# Review of a minibinder for a Frankiaceae WD40 repeat protein

The starting design was an 86-residue minibinder that rested a strand and a helix against its target, a WD40 repeat domain-containing protein from Frankiaceae, possibly one domain of a larger protein.

Target sequence: MAFTANGHTLATGSGDRTVRLWDVTDPTRPEQIGQPLTGHTSAVMSVAFTANGHTLATGSADQTARLWDVTDPTWPRPFRQPLTSHTSTVASVAFTANGHTLATGSADQTARLWDVT

Starting design: SNRRAFTLLLSKELLAENGLSESAVASYKNIDVNDPELKLAAIKAATKFAVDFAEENGVTSEYEEDKKLKFDEDKGHYKDIIAEEQ

Predicted starting complex, target first:
Amino acid sequence: MAFTANGHTLATGSGDRTVRLWDVTDPTRPEQIGQPLTGHTSAVMSVAFTANGHTLATGSADQTARLWDVTDPTWPRPFRQPLTSHTSTVASVAFTANGHTLATGSADQTARLWDVT
Amino acid sequence: SNRRAFTLLLSKELLAENGLSESAVASYKNIDVNDPELKLAAIKAATKFAVDFAEENGVTSEYEEDKKLKFDEDKGHYKDIIAEEQ
């Protein structure tokens, strides 16, 4: 799971193949924002936000990573095409501090860097 | 797609220098250890290393056709590589 830098939005990846966004302004009463993000065909293993909270990356056992525009968390949208170069589970995703580069780590024994601007 | 990718082929030595145990490195490299928890930890460490590498070396639009890095597994050095994305 991952929080935005302000701590008010949480992203969770699931074995049900979806990603859910949560309003956690009150951490004792999380409320789901909008509909689940769909597109992955297997378990979502890792999620990460850019520092500004506008882009979410997701890594999955379907061997892909995906990018999502979450500037408006009530209406998340796929951003660009899936990243399909890995040949096994994408178990970890992380952004550089400026948000221009995504790292993806996979059970295929590689890590990859992607320009996501 | 105009995306660019840079692939790191991470050595046992580099992973160990970044705090992974010998067992975690072996699991990541499929060497005699198949512990899912250690493998996941190694993948996360490799991902963090890739982020740190990008921060230090400016892996950005200056990764144009003229500059490629590929990590030399035997020597622990980096070499340019190109990975295309559609």

Binder strand 1 paired with the target's last strand through backbone hydrogen bonds, R4 to target D115, F6 to L113 and L8 to A111. Along binder helix 3, I43 covered target A91 and G105 to A107, T47 hydrogen-bonded to S92 and the G105 backbone, V51 lay against A94 to T96, and E55 reached T96 and the A97 backbone. Binder F6, A50, A54 and V59 surrounded target L113.

Nothing was tested at the bench, and all structures and binding effects here are model predictions. Each step mutated the working design, meaning the best one up to that point.

Step 1. What K29D and E85R did, basically, was leave predicted binding about as it was. Binder K29 had grazed target Q109, and D29 made a backbone hydrogen bond to it, while position 85 stayed off the target. Both charge reversals were tolerated, but neither was kept.

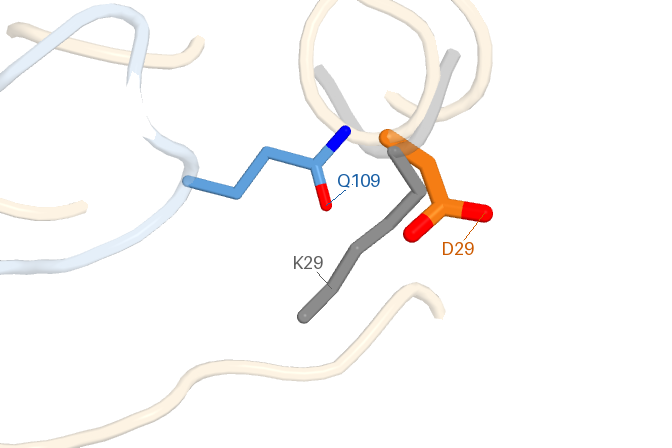
Binder K29D beside target Q109, with the old side chain in gray, the new one in orange and the target in blue. Each close-up shows one of several predicted models, with close polar atoms joined by dashes; the text goes by what most predictions agree on, which may be fewer bonds.

Step 2. The takeaway for L10K, N30D and E55D was that predicted binding deteriorated. Binder D55 retained the contacts with target T96 and A97, K10 lost a faint touch on A111, and position 30 remained uninvolved. The binder shifted, and its F6 and L8 lost their backbone bonds to the target, a plausible cause that could not be traced to one mutation.

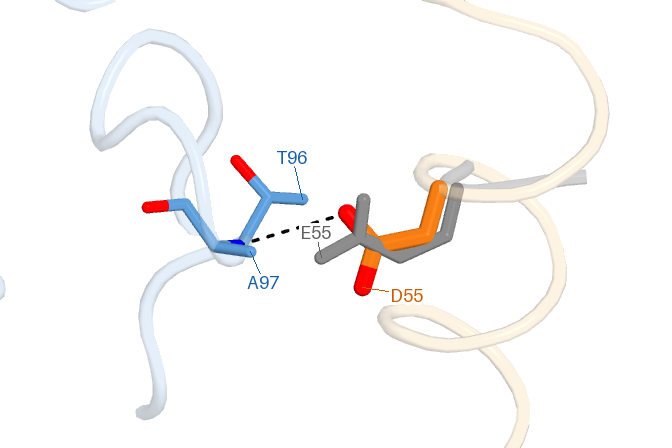
Binder E55D with target T96 and A97.

Step 3. The R3Q, L40I and E85D variant was predicted to be about as able to bind as the working design. Binder R3 had sat near the like-charged target R80, whereas Q3 bonded to the Q81 backbone and leaned on L83. Binder position 40 traded a light touch on target A91 for one on M45, and D85 stayed clear. Even a new salt bridge from binder E84 to target R112 brought no net gain, so the working design stood.

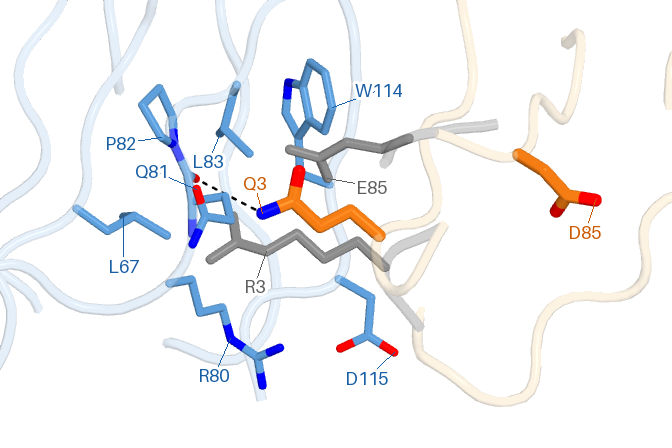
Binder R3Q and E85D, with target residues including R80, Q81, L83 and W114.

Step 4. Relative to the working design, K39Q, E55N and Q86Y made a far poorer predicted binder. The variant could not be placed reliably, so its contacts offered no explanation. Of the residues replaced, only binder E55 had been well engaged, making it the likeliest suspect; K39 had merely brushed target A107, and Q86 had been free.

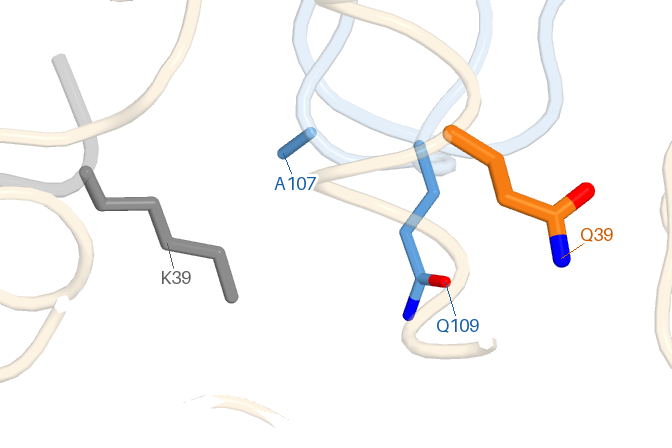
Binder K39Q near target A107 and Q109, with the variant overlaid on the earlier pose.

Step 5. In the T7W, A50I and E55D variant, the predicted bond with the target was weaker. Binder W7 still lay against target R112 but gave up threonine's hydrogen bond to it and the contact with T110. Binder I50 added target A111 to its L113 contact, and D55 kept its partners. Binder T47 and V51 lost touch with target V93 and T96, respectively, so extra bulk may have unseated the helix.

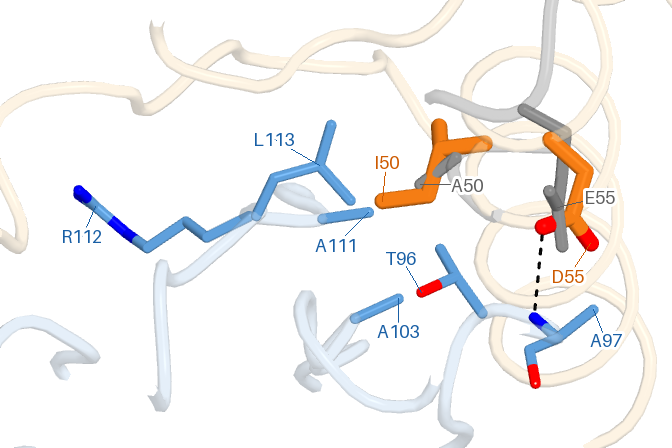
Binder A50I and E55D, with target residues including T96, A97, A111 and L113.

Step 6. Y28R and V51L yielded a binder expected to grip less firmly. Binder position 28 lost its slight contact with target Q109, while the longer L51 added A103 to valine's partners. The binder moved, breaking the backbone bond from its F6 to target L113 and bringing its K68 near the like-charged target R112. Leucine may have been too large for this spot.

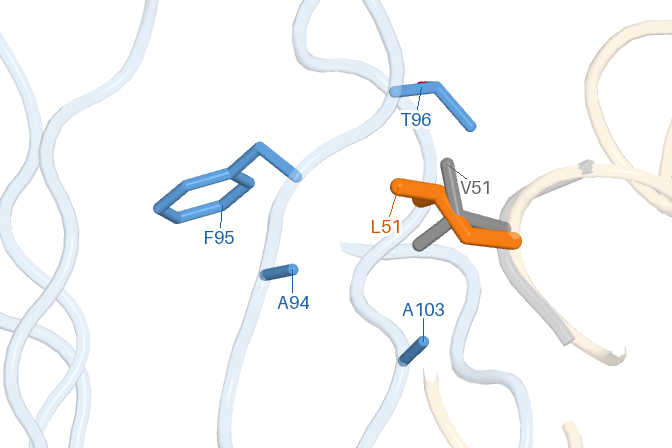
Binder V51L against target A94, F95, T96 and A103.

Step 7. What R3S and E55I did was reduce predicted binding, and the variant's placement was uncertain. Binder R3 had already been replaced without harm, which cast suspicion on position 55, where an isoleucine side chain could not hydrogen-bond to the target A97 backbone.

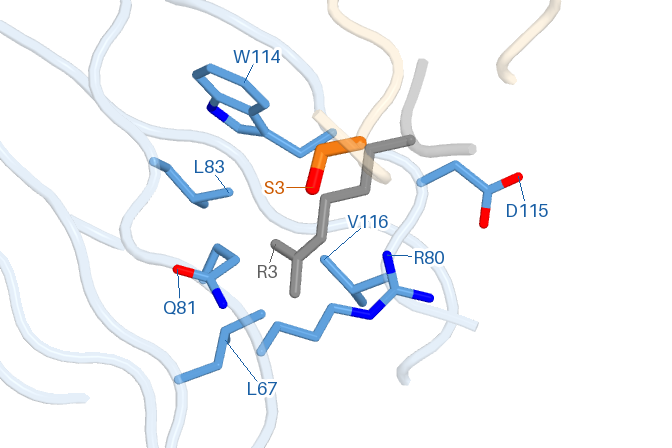
Binder R3S, with target residues including R80, Q81 and L83.

Step 8. With R3E and E85R, predicted binding held roughly steady. Binder E3 removed the like-charge pairing with target R80, but neither it nor R85 made a lasting contact. Binder R4 gained a salt bridge to target D115. As in step 3, peripheral charges seemed to count for little, and the mutations were dropped.

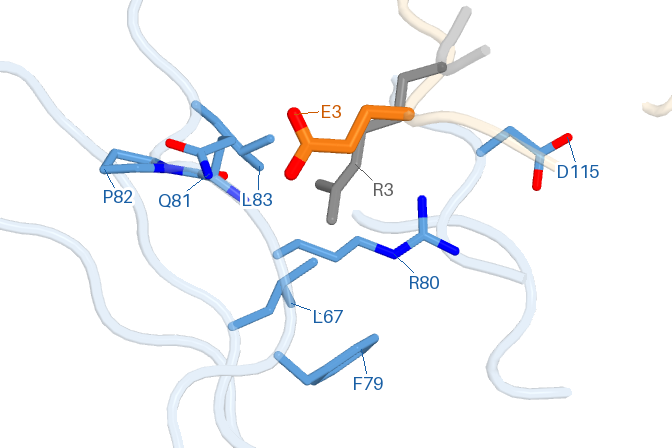
Binder R3E, with target residues including F79, R80, Q81 and D115.

Step 9. The Y28H and A54I variant was predicted to be less able to bind. Binder H28 lost the glancing contact with target Q109, and I54 met L113 just as alanine had. Crowding was possible, but the contacts did not explain the decline.

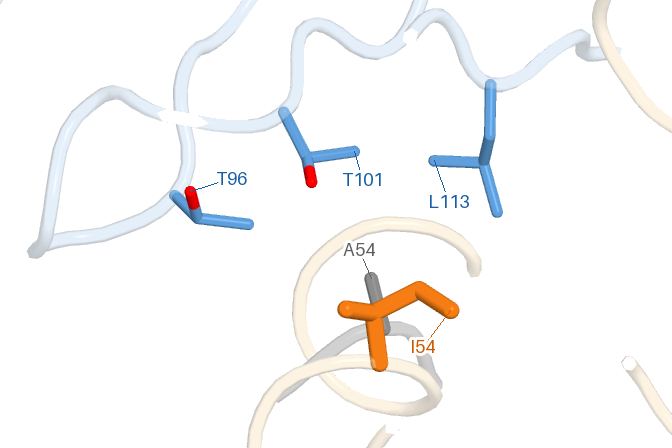
Binder A54I with target T96, T101 and L113.

Step 10. F6Y, L8K and V59A made a poorer binder in the model. Binder Y6 and K8 preserved the strand pairing, but A59 no longer reached target L113 and only skimmed T101. Less nonpolar cover on that leucine was one possible cost, and the added polarity in strand 1 another.

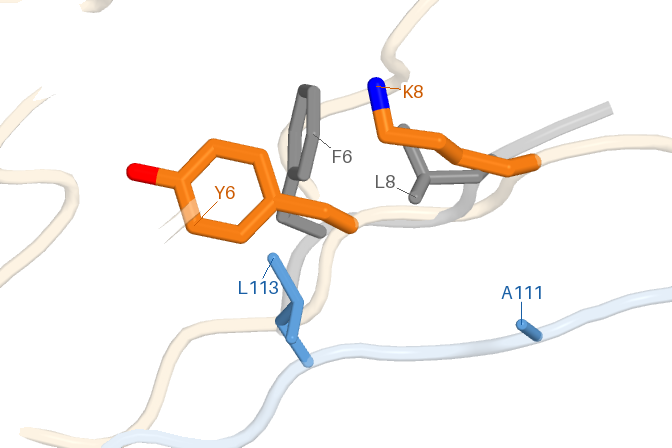
Binder F6Y and L8K with target A111 and L113.

Step 11. In the A46M, V51A and E55A variant, the computed bond was far weaker, and no dependable placement emerged. Binder M46 added bulk where alanine had just reached target A111, while the other mutations trimmed the side chains that had covered target A94 to A97. Either crowding or lost contact could have contributed.

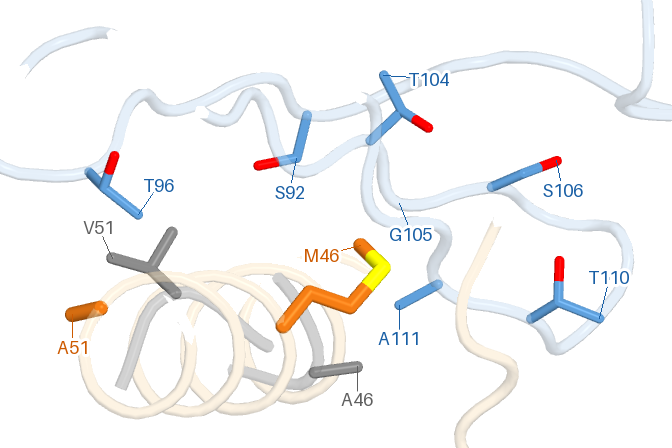
Binder A46M and V51A near target S92, T96, G105 and A111, with the variant overlaid on the earlier pose.

Step 12. K48Q, E65I and K67F yielded a binder predicted to grip far more firmly, and it became the working design. None of these positions had held the target before, and binder Q48 still did not. The binder shifted so that strand 2 took over the pairing from F6 and L8. Binder Y63, I65 and F67 made backbone bonds to target L113, A111 and Q109, respectively, with their side chains against the same residues and F67 also on T110. Binder E62 settled against target W114. Isoleucine and phenylalanine suit strands and bury nonpolar surface, which probably favored this arrangement, although no mutation was tested alone.

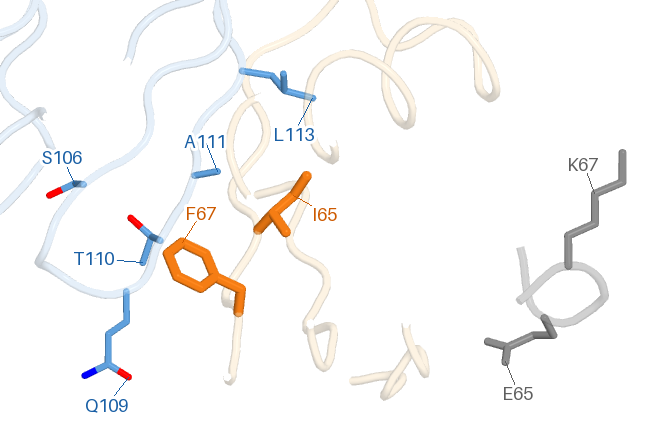
Binder K67F and E65I with target S106, Q109, T110, A111 and L113, with the old binder overlaid on the new pose.

Step 13. What V51N, E62Y and I65Y did was lower predicted binding. Binder N51 replaced nonpolar contact with hydrogen bonds to the target A94 and F95 backbone, and Y62 touched L113 as well as W114. Binder Y65, however, came away from target A111, and the salt bridge to target R112 passed from binder E64 to D66. The strand pairing appeared disturbed.

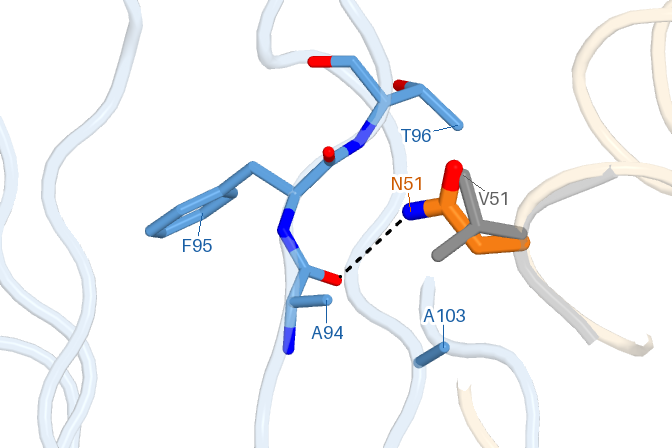
Binder V51N with target A94, F95, T96 and A103.

Step 14. The takeaway for E55Y and V59A was a fall in predicted binding. Binder Y55 lost target T96 and A97, while A59 lost L113 and a backbone hydrogen bond to T101. Binder F53 and I65 picked up contact with target L113, apparently too little to make up for loosening this end of the helix.

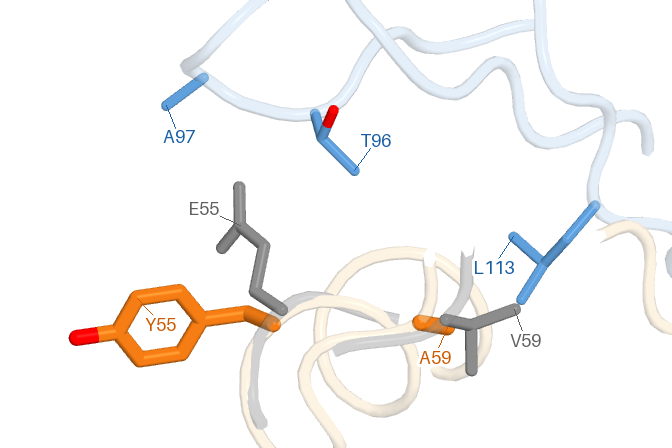
Binder V59A and E55Y with target T96, A97 and L113.

Step 15. The I43V and Y63D variant was expected to be less able to bind. The shorter binder V43 kept target G105 and S106 but no longer reached A91 or A107. Binder D63 lost both the backbone bond and the side-chain contact with target L113, and binder V59 left that leucine too. Aspartate is a poor strand former, which may have added to the loss.

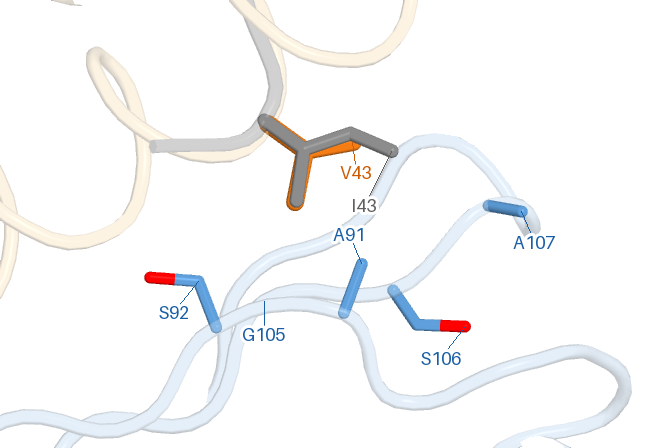
Binder I43V with target A91, S92, G105, S106 and A107.

Step 16. Relative to the working design, Y63F, I65Q and F67Y made a poorer predicted binder. The binder shifted, and all these positions lost their backbone bonds to the target. Binder F63 only brushed target L113, Q65 moved from A111 to L113, and Y67 moved from Q109 and T110 to A111. Strand 2 seemed to have slid out of register.

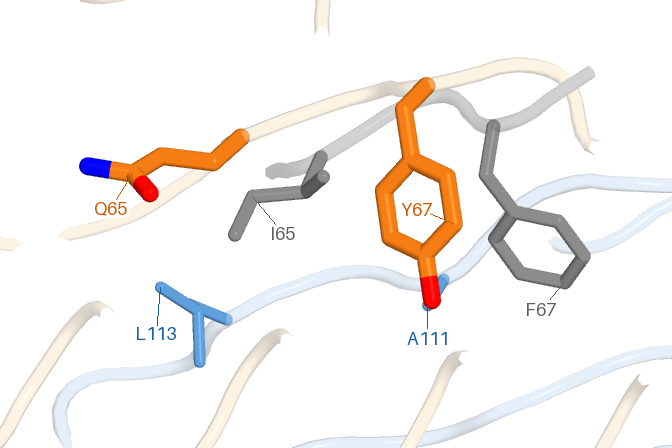
Binder F67Y and I65Q with target A111 and L113, with the old binder overlaid on the new pose.

Step 17. In the K12P and S61G variant, the predicted bond was stronger, and both mutations were carried forward. Binder position 12, in helix 1, stayed off the target. Binder G61 added a faint touch on target D115 to the one on L113, and binder V59 lost its backbone bond to target T101. These contacts did not explain the gain; glycine may have eased the loop into strand 2, or proline steadied the fold.

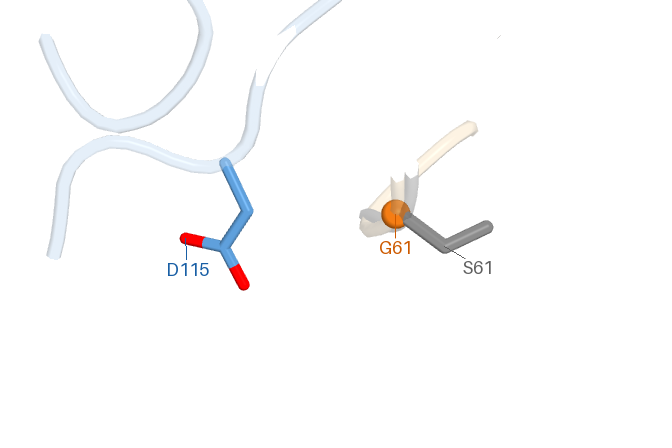
Binder S61G near target D115.

Step 18. I43L, E55M and Y63E yielded a binder modelled to grip less firmly. Binder L43 kept only target S106, and M55 retained T96 but lost the hydrogen bond to A97. Binder E63 preserved the contacts with target L113, and E62 gained a salt bridge to R112, so the losses along the helix were the more evident explanation.

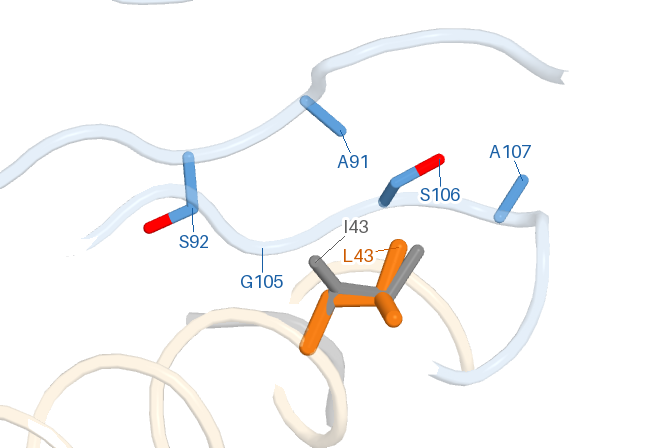
Binder I43L with target A91, S92, G105, S106 and A107.

The best design came from step 17 and carried K12P, K48Q, S61G, E65I and K67F. Its predicted binding was far better than the starting design's, and its interface was modelled with confidence.

Final design: SNRRAFTLLLSPELLAENGLSESAVASYKNIDVNDPELKLAAIKAATQFAVDFAEENGVTGEYEIDFKLKFDEDKGHYKDIIAEEQ

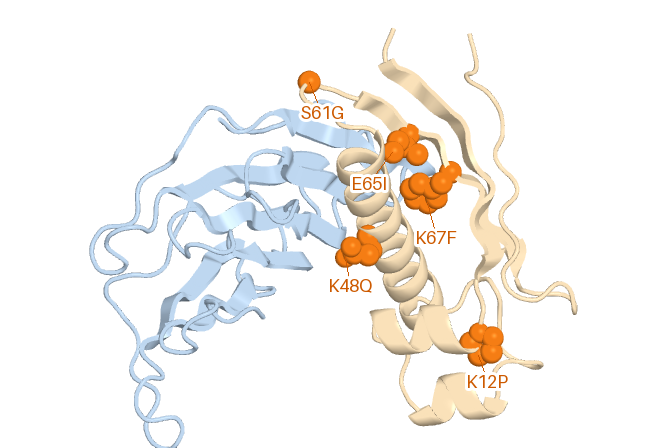
The final complex, with the target in pale blue, the binder in pale orange and the side chains changed from the start as orange spheres.

The predictions favored a binder that paired a strand with target Q109 to L113 and covered that edge with largely nonpolar side chains: tyrosine at binder position 63, isoleucine at 65 and phenylalanine at 67. Alongside them, binder E62 lay against target W114, and E64 formed a salt bridge with R112.

On binder helix 3, the predictions favored the original fit: isoleucine at 43 spanning target A91 and G105 to A107, threonine at 47 bonding to S92, valine at 51 against A94 to T96, and glutamate at 55 reaching the A97 backbone. Binder A54 and V59 completed the cover on target L113.

They disfavored variants that resized binder positions 43 or 51, enlarged 50 or 54, shortened 59, replaced E55, or substituted 63, 65 or 67 once strand 2 had paired. Because mutations always came in groups, each of these preferences remained an inference. Charge changes at the binder's ends offered no predicted benefit.